The target is a polyketide cyclase / dehydrase and lipid transport protein from Alphaproteobacteria; the chain shown may be one domain of it.

Target sequence: MTRSVQLSHEYPYSAEQVWAVATDLDHLRTVTQGLLAFRDLPSGQIHSGQHLNVQVSLFGRLPYQPYEMTVVSCDPTQMTFQSEEVGAGVKYWRHSLAVVPTAAGCRIDEQIAIDAGHWTWAFAAWARFLYRRRHAPRMRILEAQASAHASALASTRD

Starting design, a 78-residue minibinder: SGMTKKELKKLRKAILKALKKKKPAYKKFKKQYEKAYKAGKLTPAQVQESEEQLDIMRFEAFYFRLYAGYLQDQIDKQ

Modelled complex:
């Protein structure tokens, strides 16, 4: 039986900036620090049809497990992506993400559809915890980017 | 496509070993945090970071117990 977890988080930054951070695999390692460790994770922006074969360690302390991720679709114009993921105990995991402009910046809307049999409730609790905790480190990445940009602009106005 | 029975047993053993250390580690961190908080030695940012760390430690212990149960179920199915 498939269960859906839905989360929404506000950001006081442009949708384009947040999309770029949210879809960059280099930032995935940062936003999951302390909850997941990755091995064989490539760098760069995700793209439609991308297939990733990585290793994950829960909390960075347990033995590594194989983990596969397929980017089913990635639309930078609509700022949406969907991935299907297999490993670490789940037989079905579909992650959908959209970045939606708002008056104060933007919002990330996420849905995670999970099927792990009668263990679905446990993996749904994990998904809710894991994805909820990406917000604070993503805010820190965006803040650091904004500070670097402001400094660069200040130096060119001499 | 999954882990072998031997791999599942090894992973579950690692989880249970790590779980034995969680309660003492949580109690130690919480005690140190509460003492520093009562003494007025923490900035608001440090309070927030400490509360986040406590939340992670609690959820980690909770999830380790569930995942060990899941792994035992998988072992029993092989």
């Amino acid at each position: 039986m498939t269960r859906s977890v839905q989360l929404s988080h506000e950001y006081p930054y442009s949708a384009e900036q947040v999309w770029a951070v949210a879809t960059d695999l280099d930032h995935l390692r940062t936003v999951t620090q302390g909850l997941l460790a990755f091995r064989d994770l490539p760098s760069g922006q995700i793209h439609s049809g991308q297939h990733l074969n990585v290793q994950v360690s829960l909390f960075g302390r347990l033995p590594y497990q194989p983990y596969e991720m397929t980017v089913v679709s990635c639309d930078p114009t609509q700022m949406t992506f969907q991935s299907e993921e297999v490993g670490a105990g789940v037989k079905y995991w579909r992650h959908s993400l959209a970045v939606v402009p708002t008056a104060a910046g933007c919002r990330i809307d996420e849905q995670i559809a999970i099927d792990a049999g009668h263990w679905t409730w446990a993996f749904a609790a994990w998904a809710r915890f894991l994805y909820r905790r990406r917000h604070a480190p993503r805010m820190r990445i965006l803040e650091a980017q904004a500070s670097a940009h402001a400094s660069a602009l200040a130096s060119t106005r001499d | 496509s999954g882990m072998t029975k031997k791999e599942l047993k090894k992973l579950r053993k690692a989880i249970l070993k790590a779980l034995k250390k969680k309660k003492p580690a949580y109690k130690k961190f919480k005690k140190q945090y509460e003492k520093a908080y009562k003494a007025g030695k923490l900035t608001p940012a440090q309070v927030q970071e400490s509360e986040e760390q406590l939340d992670i430690m609690r959820f980690e212990a909770f999830y380790f117990r569930l995942y060990a149960g899941y792994l035992q179920d998988q072992i029993d199915k092989q």

Every structure here is a computed model, and every verdict on binding comes from a predicted interface score, not a measurement.

### Round 1: D55→E and L66→A

Two edits fall on the binder's second helix, D55→E and L66→A. Relative to the best design so far, here the starting design, the pair seems to favor complex formation with the target, as predicted. D55 forms salt bridges with the target's R132 and R133; E55 keeps the one with R132. L66 packs against the target's W121 and A122, while A66 only grazes them. Nearby, the binder's F62 now rests on W121 and A125, and its D73 hydrogen-bonds to H118. Perhaps the smaller alanine leaves room for F62, but the two edits came together and neither can claim the gain. Both are carried forward.

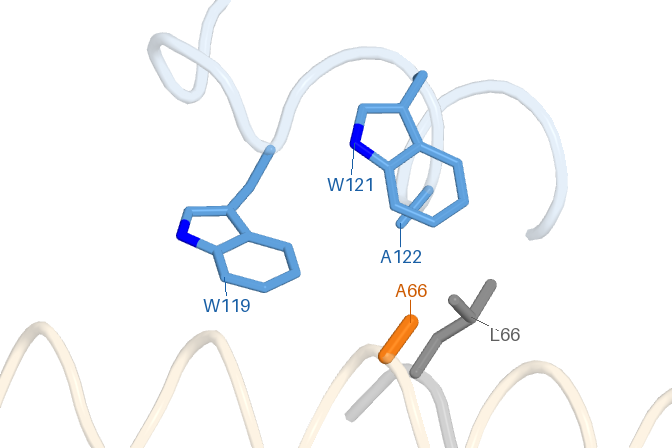
Close-up of L66→A, with the old side chain in gray, the new one in orange and the target's W119, W121 and A122 in blue. Each close-up shows one of several predicted models, with close polar atoms joined by dashes; the text counts only contacts that most of the models share.

### Round 2: P44→D

The edit is P44→D, near the start of the second helix. A note on P44→D: it leaves predicted affinity for the target about as it was. Proline 44 has no steady contact with the target, and neither does the aspartate that replaces it. With no partner within reach, the new negative charge probably has little to act on. The edit is not carried forward, and the best design so far keeps P44.

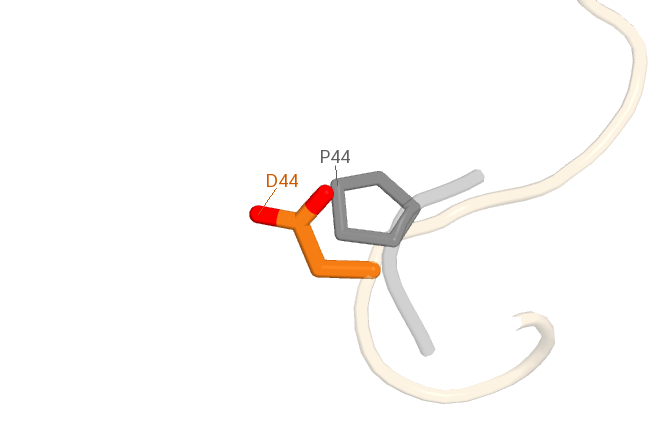
Close-up of P44→D, where no target residue is close enough to be drawn.

### Round 3: F59→Y and Y70→S

Two edits on the second helix are tried together, F59→Y and Y70→S. The pair, compared with the best design so far, is predicted to reduce affinity for the target. The binder's F59 packs on the target's A125, W126 and F129; Y59 keeps W126 and F129 but loses A125. Y70 hydrogen-bonds to the backbone of G89 and packs on G89, W119 and F123. S70 keeps that hydrogen bond and touches W119 and F123, but no longer packs on G89. A likely reason is the loss of nonpolar contact, since serine is far smaller than tyrosine. The round cannot say which edit costs more. Both are dropped.

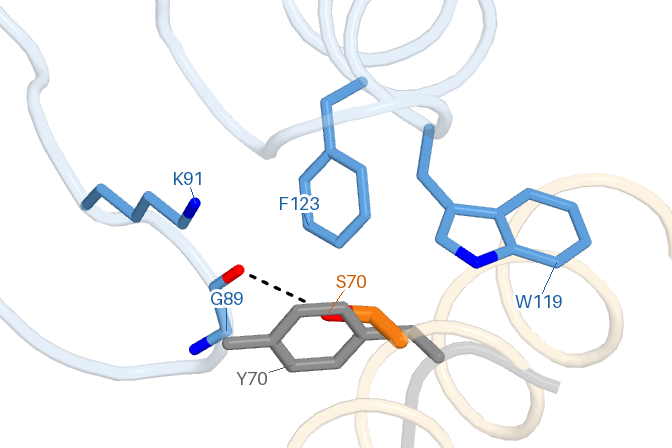
Close-up of Y70→S with the target's G89, K91, W119 and F123.

### Round 4: I56→Q

The edit is I56→Q, on the second helix. I56→Q makes predicted binding stronger than in the best design so far. Isoleucine 56 packs on the target's F129 and R133. Glutamine stays against F129, and its side chain adds hydrogen bonds to R133 and to the backbone of G34. Around it, the backbone of the binder's E52 hydrogen-bonds to R133, and E55 now forms a salt bridge with R133 as well as R132. The inference is that a polar side chain suits this spot, where an arginine and an exposed backbone group offer hydrogen bonds that isoleucine cannot make. Q56 is carried forward.

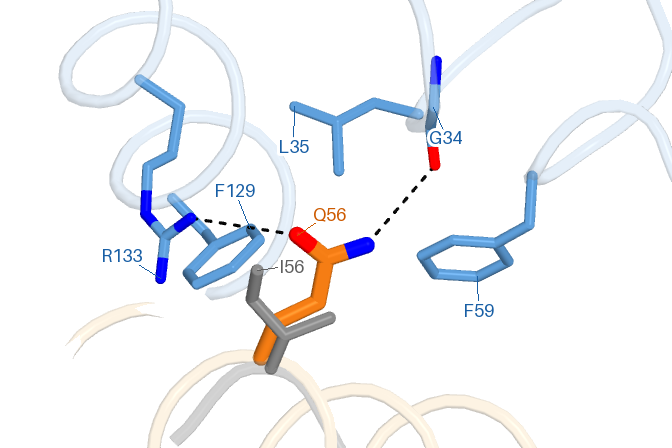
Close-up of I56→Q with the target's G34, L35, F59, F129 and R133.

### Round 5: Q56→Y and E60→S

Two edits one helical turn apart are tried together, Q56→Y and E60→S. There is reason to expect, from the prediction, that the pair makes binding to the target neither stronger nor weaker. Y56 keeps the hydrogen bond to the backbone of G34 and spreads over the target's G34, L35, F59, F129 and R133, though it loses the hydrogen bond to R133. At position 60, glutamate packs on the target's F59 and forms a salt bridge with R61; serine keeps only the packing. The tyrosine's broader contact may offset the lost salt bridge, but the pair does not separate the two effects. The best design so far stays with Q56 and E60.

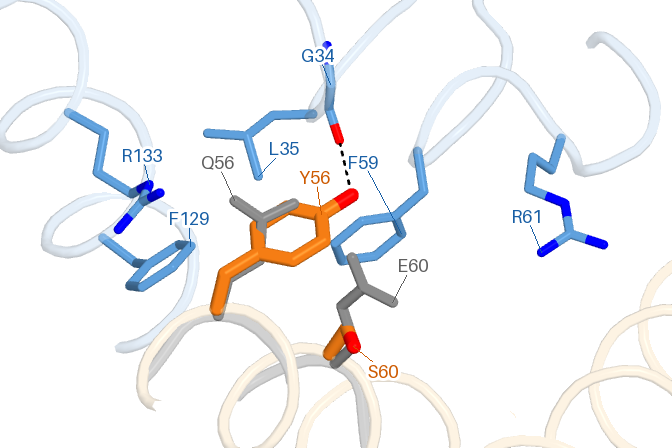
Close-up of Q56→Y and E60→S with the target's G34, L35, F59, R61, F129 and R133.

### Round 6: M3→I and Y63→H

One edit, M3→I, lies in the loop before the first helix; the other, Y63→H, is on the second helix. The complex formed by the target and the binder bearing both is likely much looser than with the best design so far, by prediction. M3 packs on the target's Q65 and P66, whereas I3 just brushes Q65. Y63 sits against the target's F59, F123 and W126; H63 keeps the last two and loses F59. Histidine is smaller and more polar than tyrosine, which may suit this aromatic surface less well. Still, the visible losses look modest beside so large a drop, and the edits are not separated. Neither is kept.

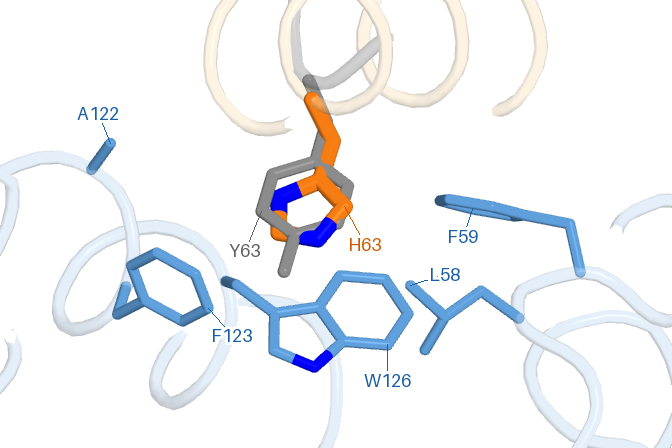
Close-up of Y63→H with the target's L58, F59, A122, F123 and W126.

### Round 7: Y63→F

The edit is Y63→F, at the same second-helix position. Relative to the best design so far, Y63→F seems to leave predicted complex formation with the target essentially unaffected. Phenylalanine packs on F59, F123 and W126 of the target, as tyrosine does, and also reaches A122. The only thing removed is the hydroxyl group, which makes no hydrogen bond to the target in the model. It appears that the aromatic ring does most of the work here. The best design so far retains Y63.

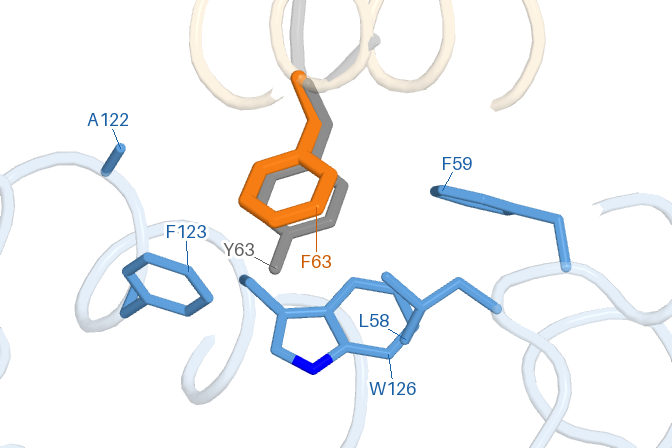
Close-up of Y63→F with the target's L58, F59, A122, F123 and W126.

### Round 8: K22→N

The edit is K22→N, on the first helix. A note on K22→N: it improves predicted affinity for the target. Lysine 22 lies close to the target's R61, so two positive charges face each other. Asparagine is neutral and has no steady contact with the target. Other contacts shift slightly: the binder's E52 now packs on R133 and Q56 on the target's F59, while Q56 loses its hydrogen bond to R133. The plainest inference is relief of charge repulsion, a gain from removing a bad neighbor without adding a new partner. N22 is carried forward.

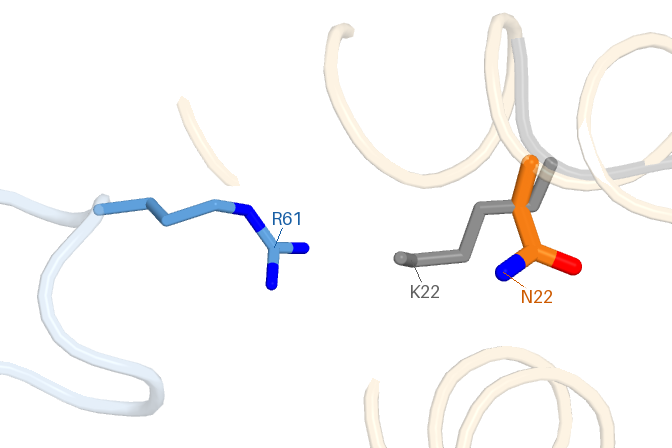
Close-up of K22→N with the target's R61.

### Round 9: Y67→E

The edit is Y67→E, on the second helix. Y67→E, compared with the best design so far, is predicted to reduce affinity for the target sharply. Tyrosine 67 packs on the target's L58, A88 and F123 and hydrogen-bonds to Q65. Glutamate keeps only the contact with F123. Some neighbors lose their places too: the binder's I15 comes away from L62, and A66 from W121. A negative charge is probably a poor fit among largely nonpolar side chains, and it brings no aromatic ring to replace the one lost. The best design so far keeps Y67.

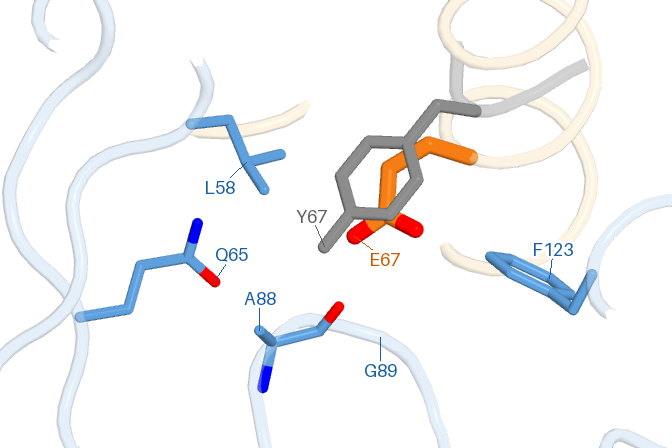
Close-up of Y67→E with the target's L58, Q65, A88, G89 and F123.

### Round 10: E55→D

The edit is E55→D, which restores the starting residue at this second-helix position. E55→D makes predicted binding no different, or nearly so. Glutamate 55 forms salt bridges with the target's R132 and R133 and packs on F129. Aspartate, one carbon shorter, keeps both salt bridges and gives up the packing. The negative charge seems to matter more here than the length of the side chain carrying it. The best design so far stays with E55.

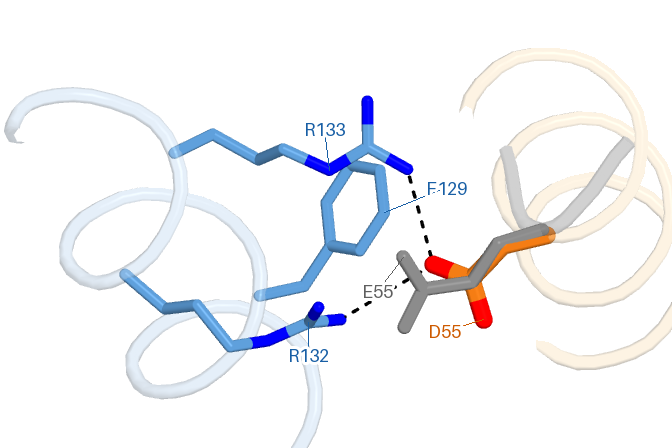
Close-up of E55→D with the target's F129, R132 and R133.

### Round 11: F59→Q

The edit is F59→Q, on the second helix. There is reason to expect, from the prediction, that F59→Q makes binding to the target much weaker. Phenylalanine 59 packs on the target's A125, W126 and F129; glutamine touches F129 alone. The modelled binder also shifts on the target, and contacts elsewhere go with it: L11 leaves P63, and E52 loses both its packing on R133 and its backbone hydrogen bond to it. A polar side chain likely makes a poor substitute for an aromatic ring on this nonpolar patch. The edit is dropped.

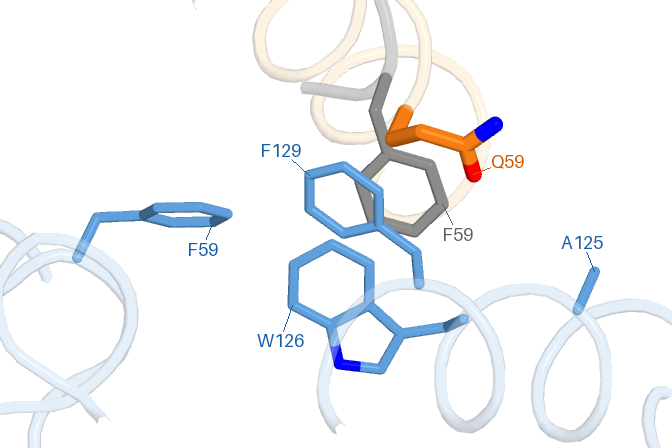
Close-up of F59→Q with the target's F59, A125, W126 and F129.

### Round 12: F59→L

The edit is F59→L, at the same position. The complex formed by the target and the binder bearing F59→L is likely much looser than with the best design so far, by prediction. Leucine is nonpolar, yet it too keeps only F129 and loses A125 and W126. Elsewhere, I15 no longer packs on L62, and E52 again loses its contacts with R133. Being greasy is apparently not enough at this position; the larger, flat ring of phenylalanine covers more of the target. The best design so far keeps F59.

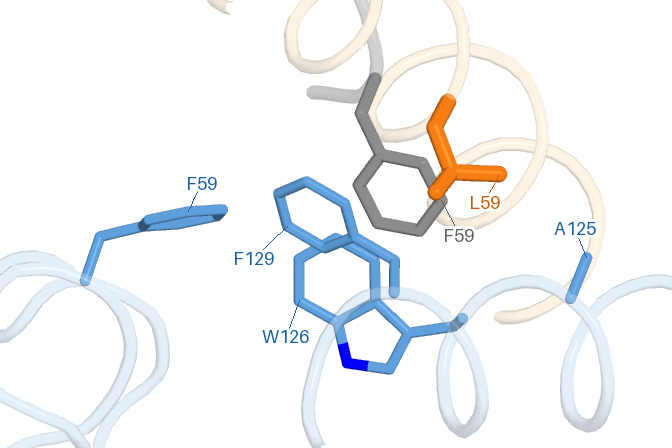
Close-up of F59→L with the target's F59, A125, W126 and F129.

### Round 13: I15→T

The edit is I15→T, on the first helix. Relative to the best design so far, I15→T seems to leave predicted complex formation with the target roughly unaffected. Isoleucine 15 packs on the target's L62, and the smaller, more polar threonine hardly reaches it. The binder's L11 also loses its contact with Q65, while the binder's F59 gains one with the target's F59. The contact at position 15 is probably a minor one, since losing most of it costs so little. The edit is not carried forward.

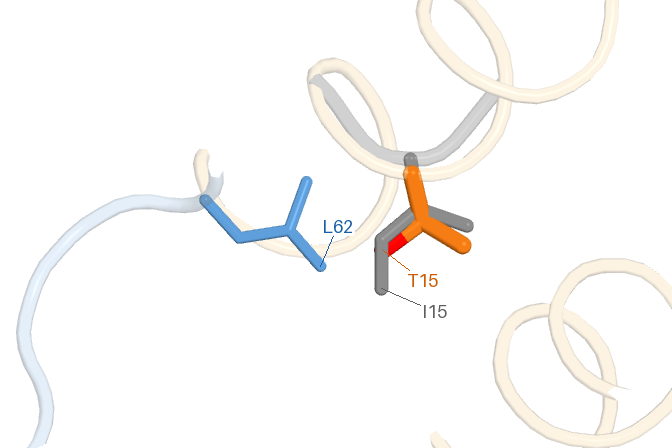
Close-up of I15→T with the target's L62.

### Round 14: E60→N

The edit is E60→N, on the second helix. A note on E60→N: it greatly weakens predicted affinity for the target. Glutamate 60 packs on the target's F59 and forms a salt bridge with R61. Asparagine is similar in shape but shorter and uncharged, so it cannot form that salt bridge. This may be the cause, but the model does not place the edited binder reliably, so there are no new contacts to check the idea against. The best design so far keeps E60.

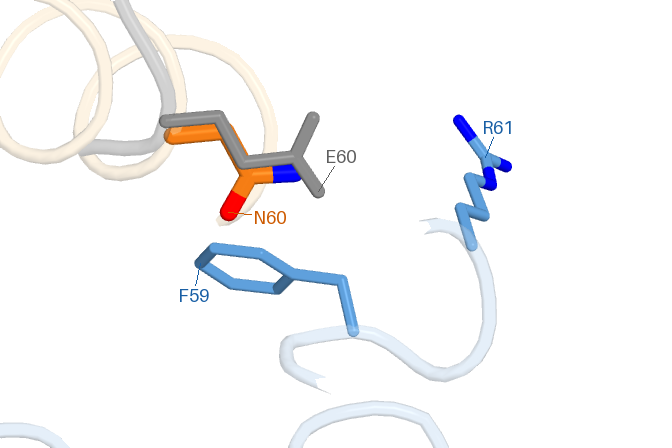
Close-up of E60→N with the target's F59 and R61.

### Round 15: F62→Q

The edit is F62→Q, on the second helix. F62→Q, compared with the best design so far, is predicted to reduce affinity for the target by a wide margin. Phenylalanine 62 packs on the target's W121 and A125. Glutamine makes only slight contact with W121 and none with A125. The binder's A66 picks up a contact with W119, which evidently does not make up for the loss. A polar side chain likely gains little against a tryptophan and an alanine. The edit is dropped.

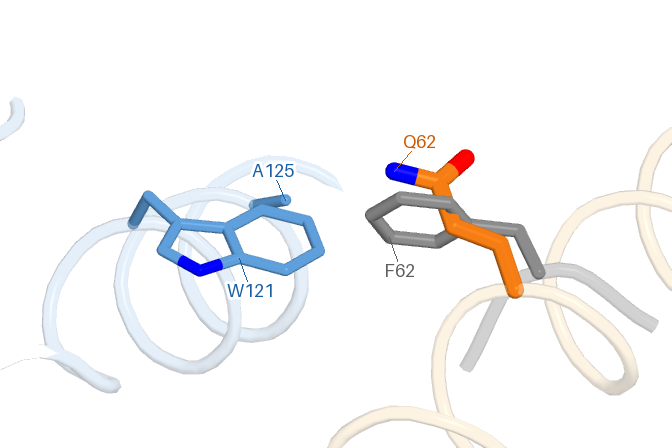
Close-up of F62→Q with the target's W121 and A125.

### Round 16: E55→K

The edit is E55→K, on the second helix. E55→K makes predicted binding weaker. Glutamate 55 forms salt bridges with the target's R132 and R133 and packs on F129; lysine has no steady contact with any of them. The binder's E52 partly steps in with a salt bridge to R133, but loses its packing and backbone hydrogen bond there. The natural inference is charge: a positive side chain is repelled by two arginines. The best design so far keeps E55.

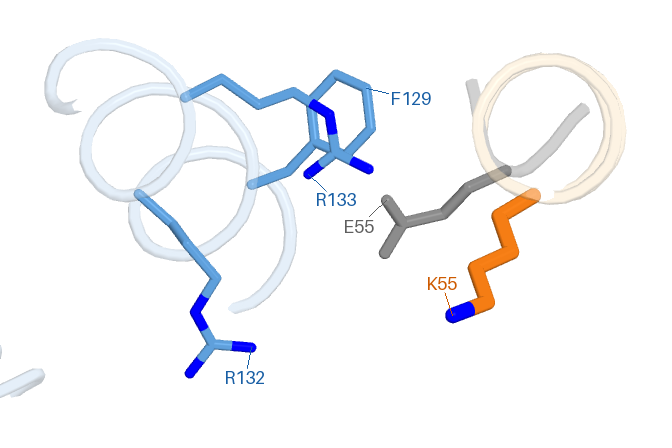
Close-up of E55→K with the target's F129, R132 and R133.

### Round 17: A14→M and F64→A

One edit, A14→M, is on the first helix, and the other, F64→A, on the second. There is reason to expect, from the prediction, that the pair makes binding to the target neither stronger nor weaker. M14 packs on the target's P63, just as A14 does. F64 packs on the target's F59 and L62, and A64 touches nothing. M3, L11 and I15 each lose a contact, while E60, F62 and Y63 each gain one. These shifts may roughly cancel, though the contacts do not settle it, and a gain from one edit could hide a loss from the other. Neither is carried forward.

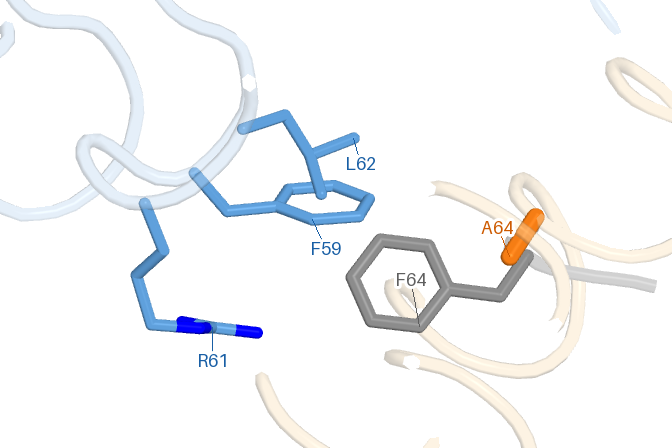
Close-up of F64→A with the target's F59, R61 and L62.

### Round 18: E60→G

The edit is E60→G, on the second helix. The complex formed by the target and the binder bearing E60→G is likely far looser than with the best design so far, by prediction. Glycine has no side chain to pack on the target's F59 or to pair with R61, and losing that charge is the likeliest reason for the drop. Once more the model gives no dependable placement for the edited binder, so its contacts cannot confirm this. The edit is dropped.

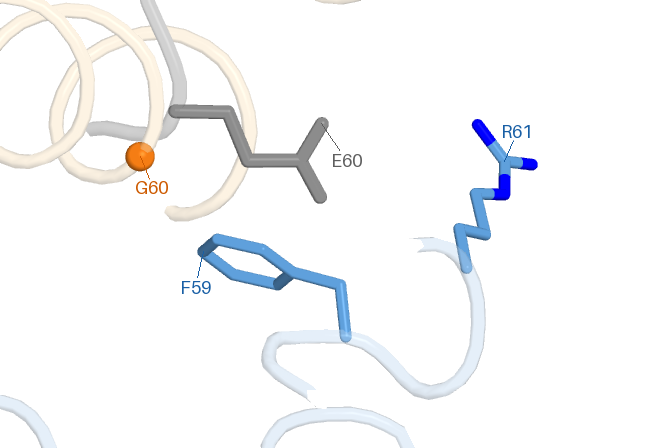
Close-up of E60→G with the target's F59 and R61.

### The final design

The best design overall is the one reached in round 8, which carries K22→N, D55→E, I56→Q and L66→A. It is predicted to bind far better than the starting design.

Final design: SGMTKKELKKLRKAILKALKKNKPAYKKFKKQYEKAYKAGKLTPAQVQESEEQLEQMRFEAFYFRAYAGYLQDQIDKQ

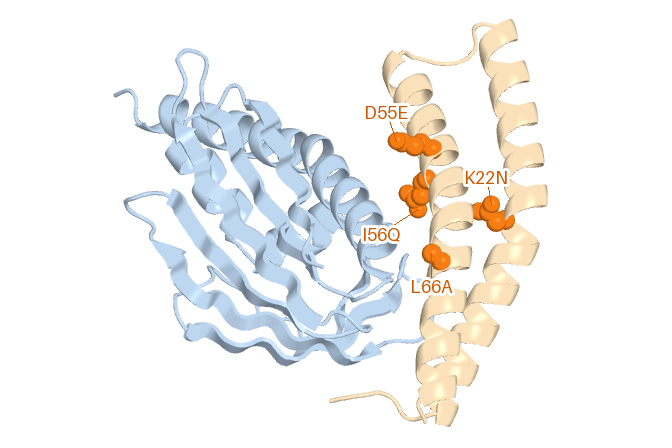
The whole final complex, with the target in pale blue, the binder in pale orange and the side chains that differ from the start as orange spheres.

### What this target wants from a binder

The predictions favor a second helix that lays aromatic side chains on the target's nonpolar surface. Position 59 wants phenylalanine, against A125, W126 and F129: glutamine and leucine both fail badly, and tyrosine was tried only in a losing pair. Position 62 also wants phenylalanine rather than glutamine, against W121 and A125. Position 63 accepts tyrosine or phenylalanine; histidine is doubtful, having been tested only alongside M3→I. Position 67 favors tyrosine over glutamate. At position 70 tyrosine is the safer choice, though serine was never tried alone.

Around this patch, charge should complement the target's arginines. Position 55 wants a negative side chain facing R132 and R133; aspartate and glutamate do about equally well, and lysine does worse. Position 60 favors glutamate, near R61. Asparagine and glycine there are strongly disfavored, and serine held its own only together with Q56→Y. At position 56 glutamine improves on isoleucine, and tyrosine remains possible, though it too was seen only in that pair. At position 22 neutral asparagine is favored over lysine, which sits too near R61.

Some positions look forgiving. Position 15 tolerates threonine, and position 44 lies out of reach of the target. Alanine at 66 came in with a winning pair, so its own share is unproven. What to avoid, on these predictions, is a polar or charged side chain in place of the central aromatics, a positive charge facing the arginines, and the loss of the glutamate at position 60.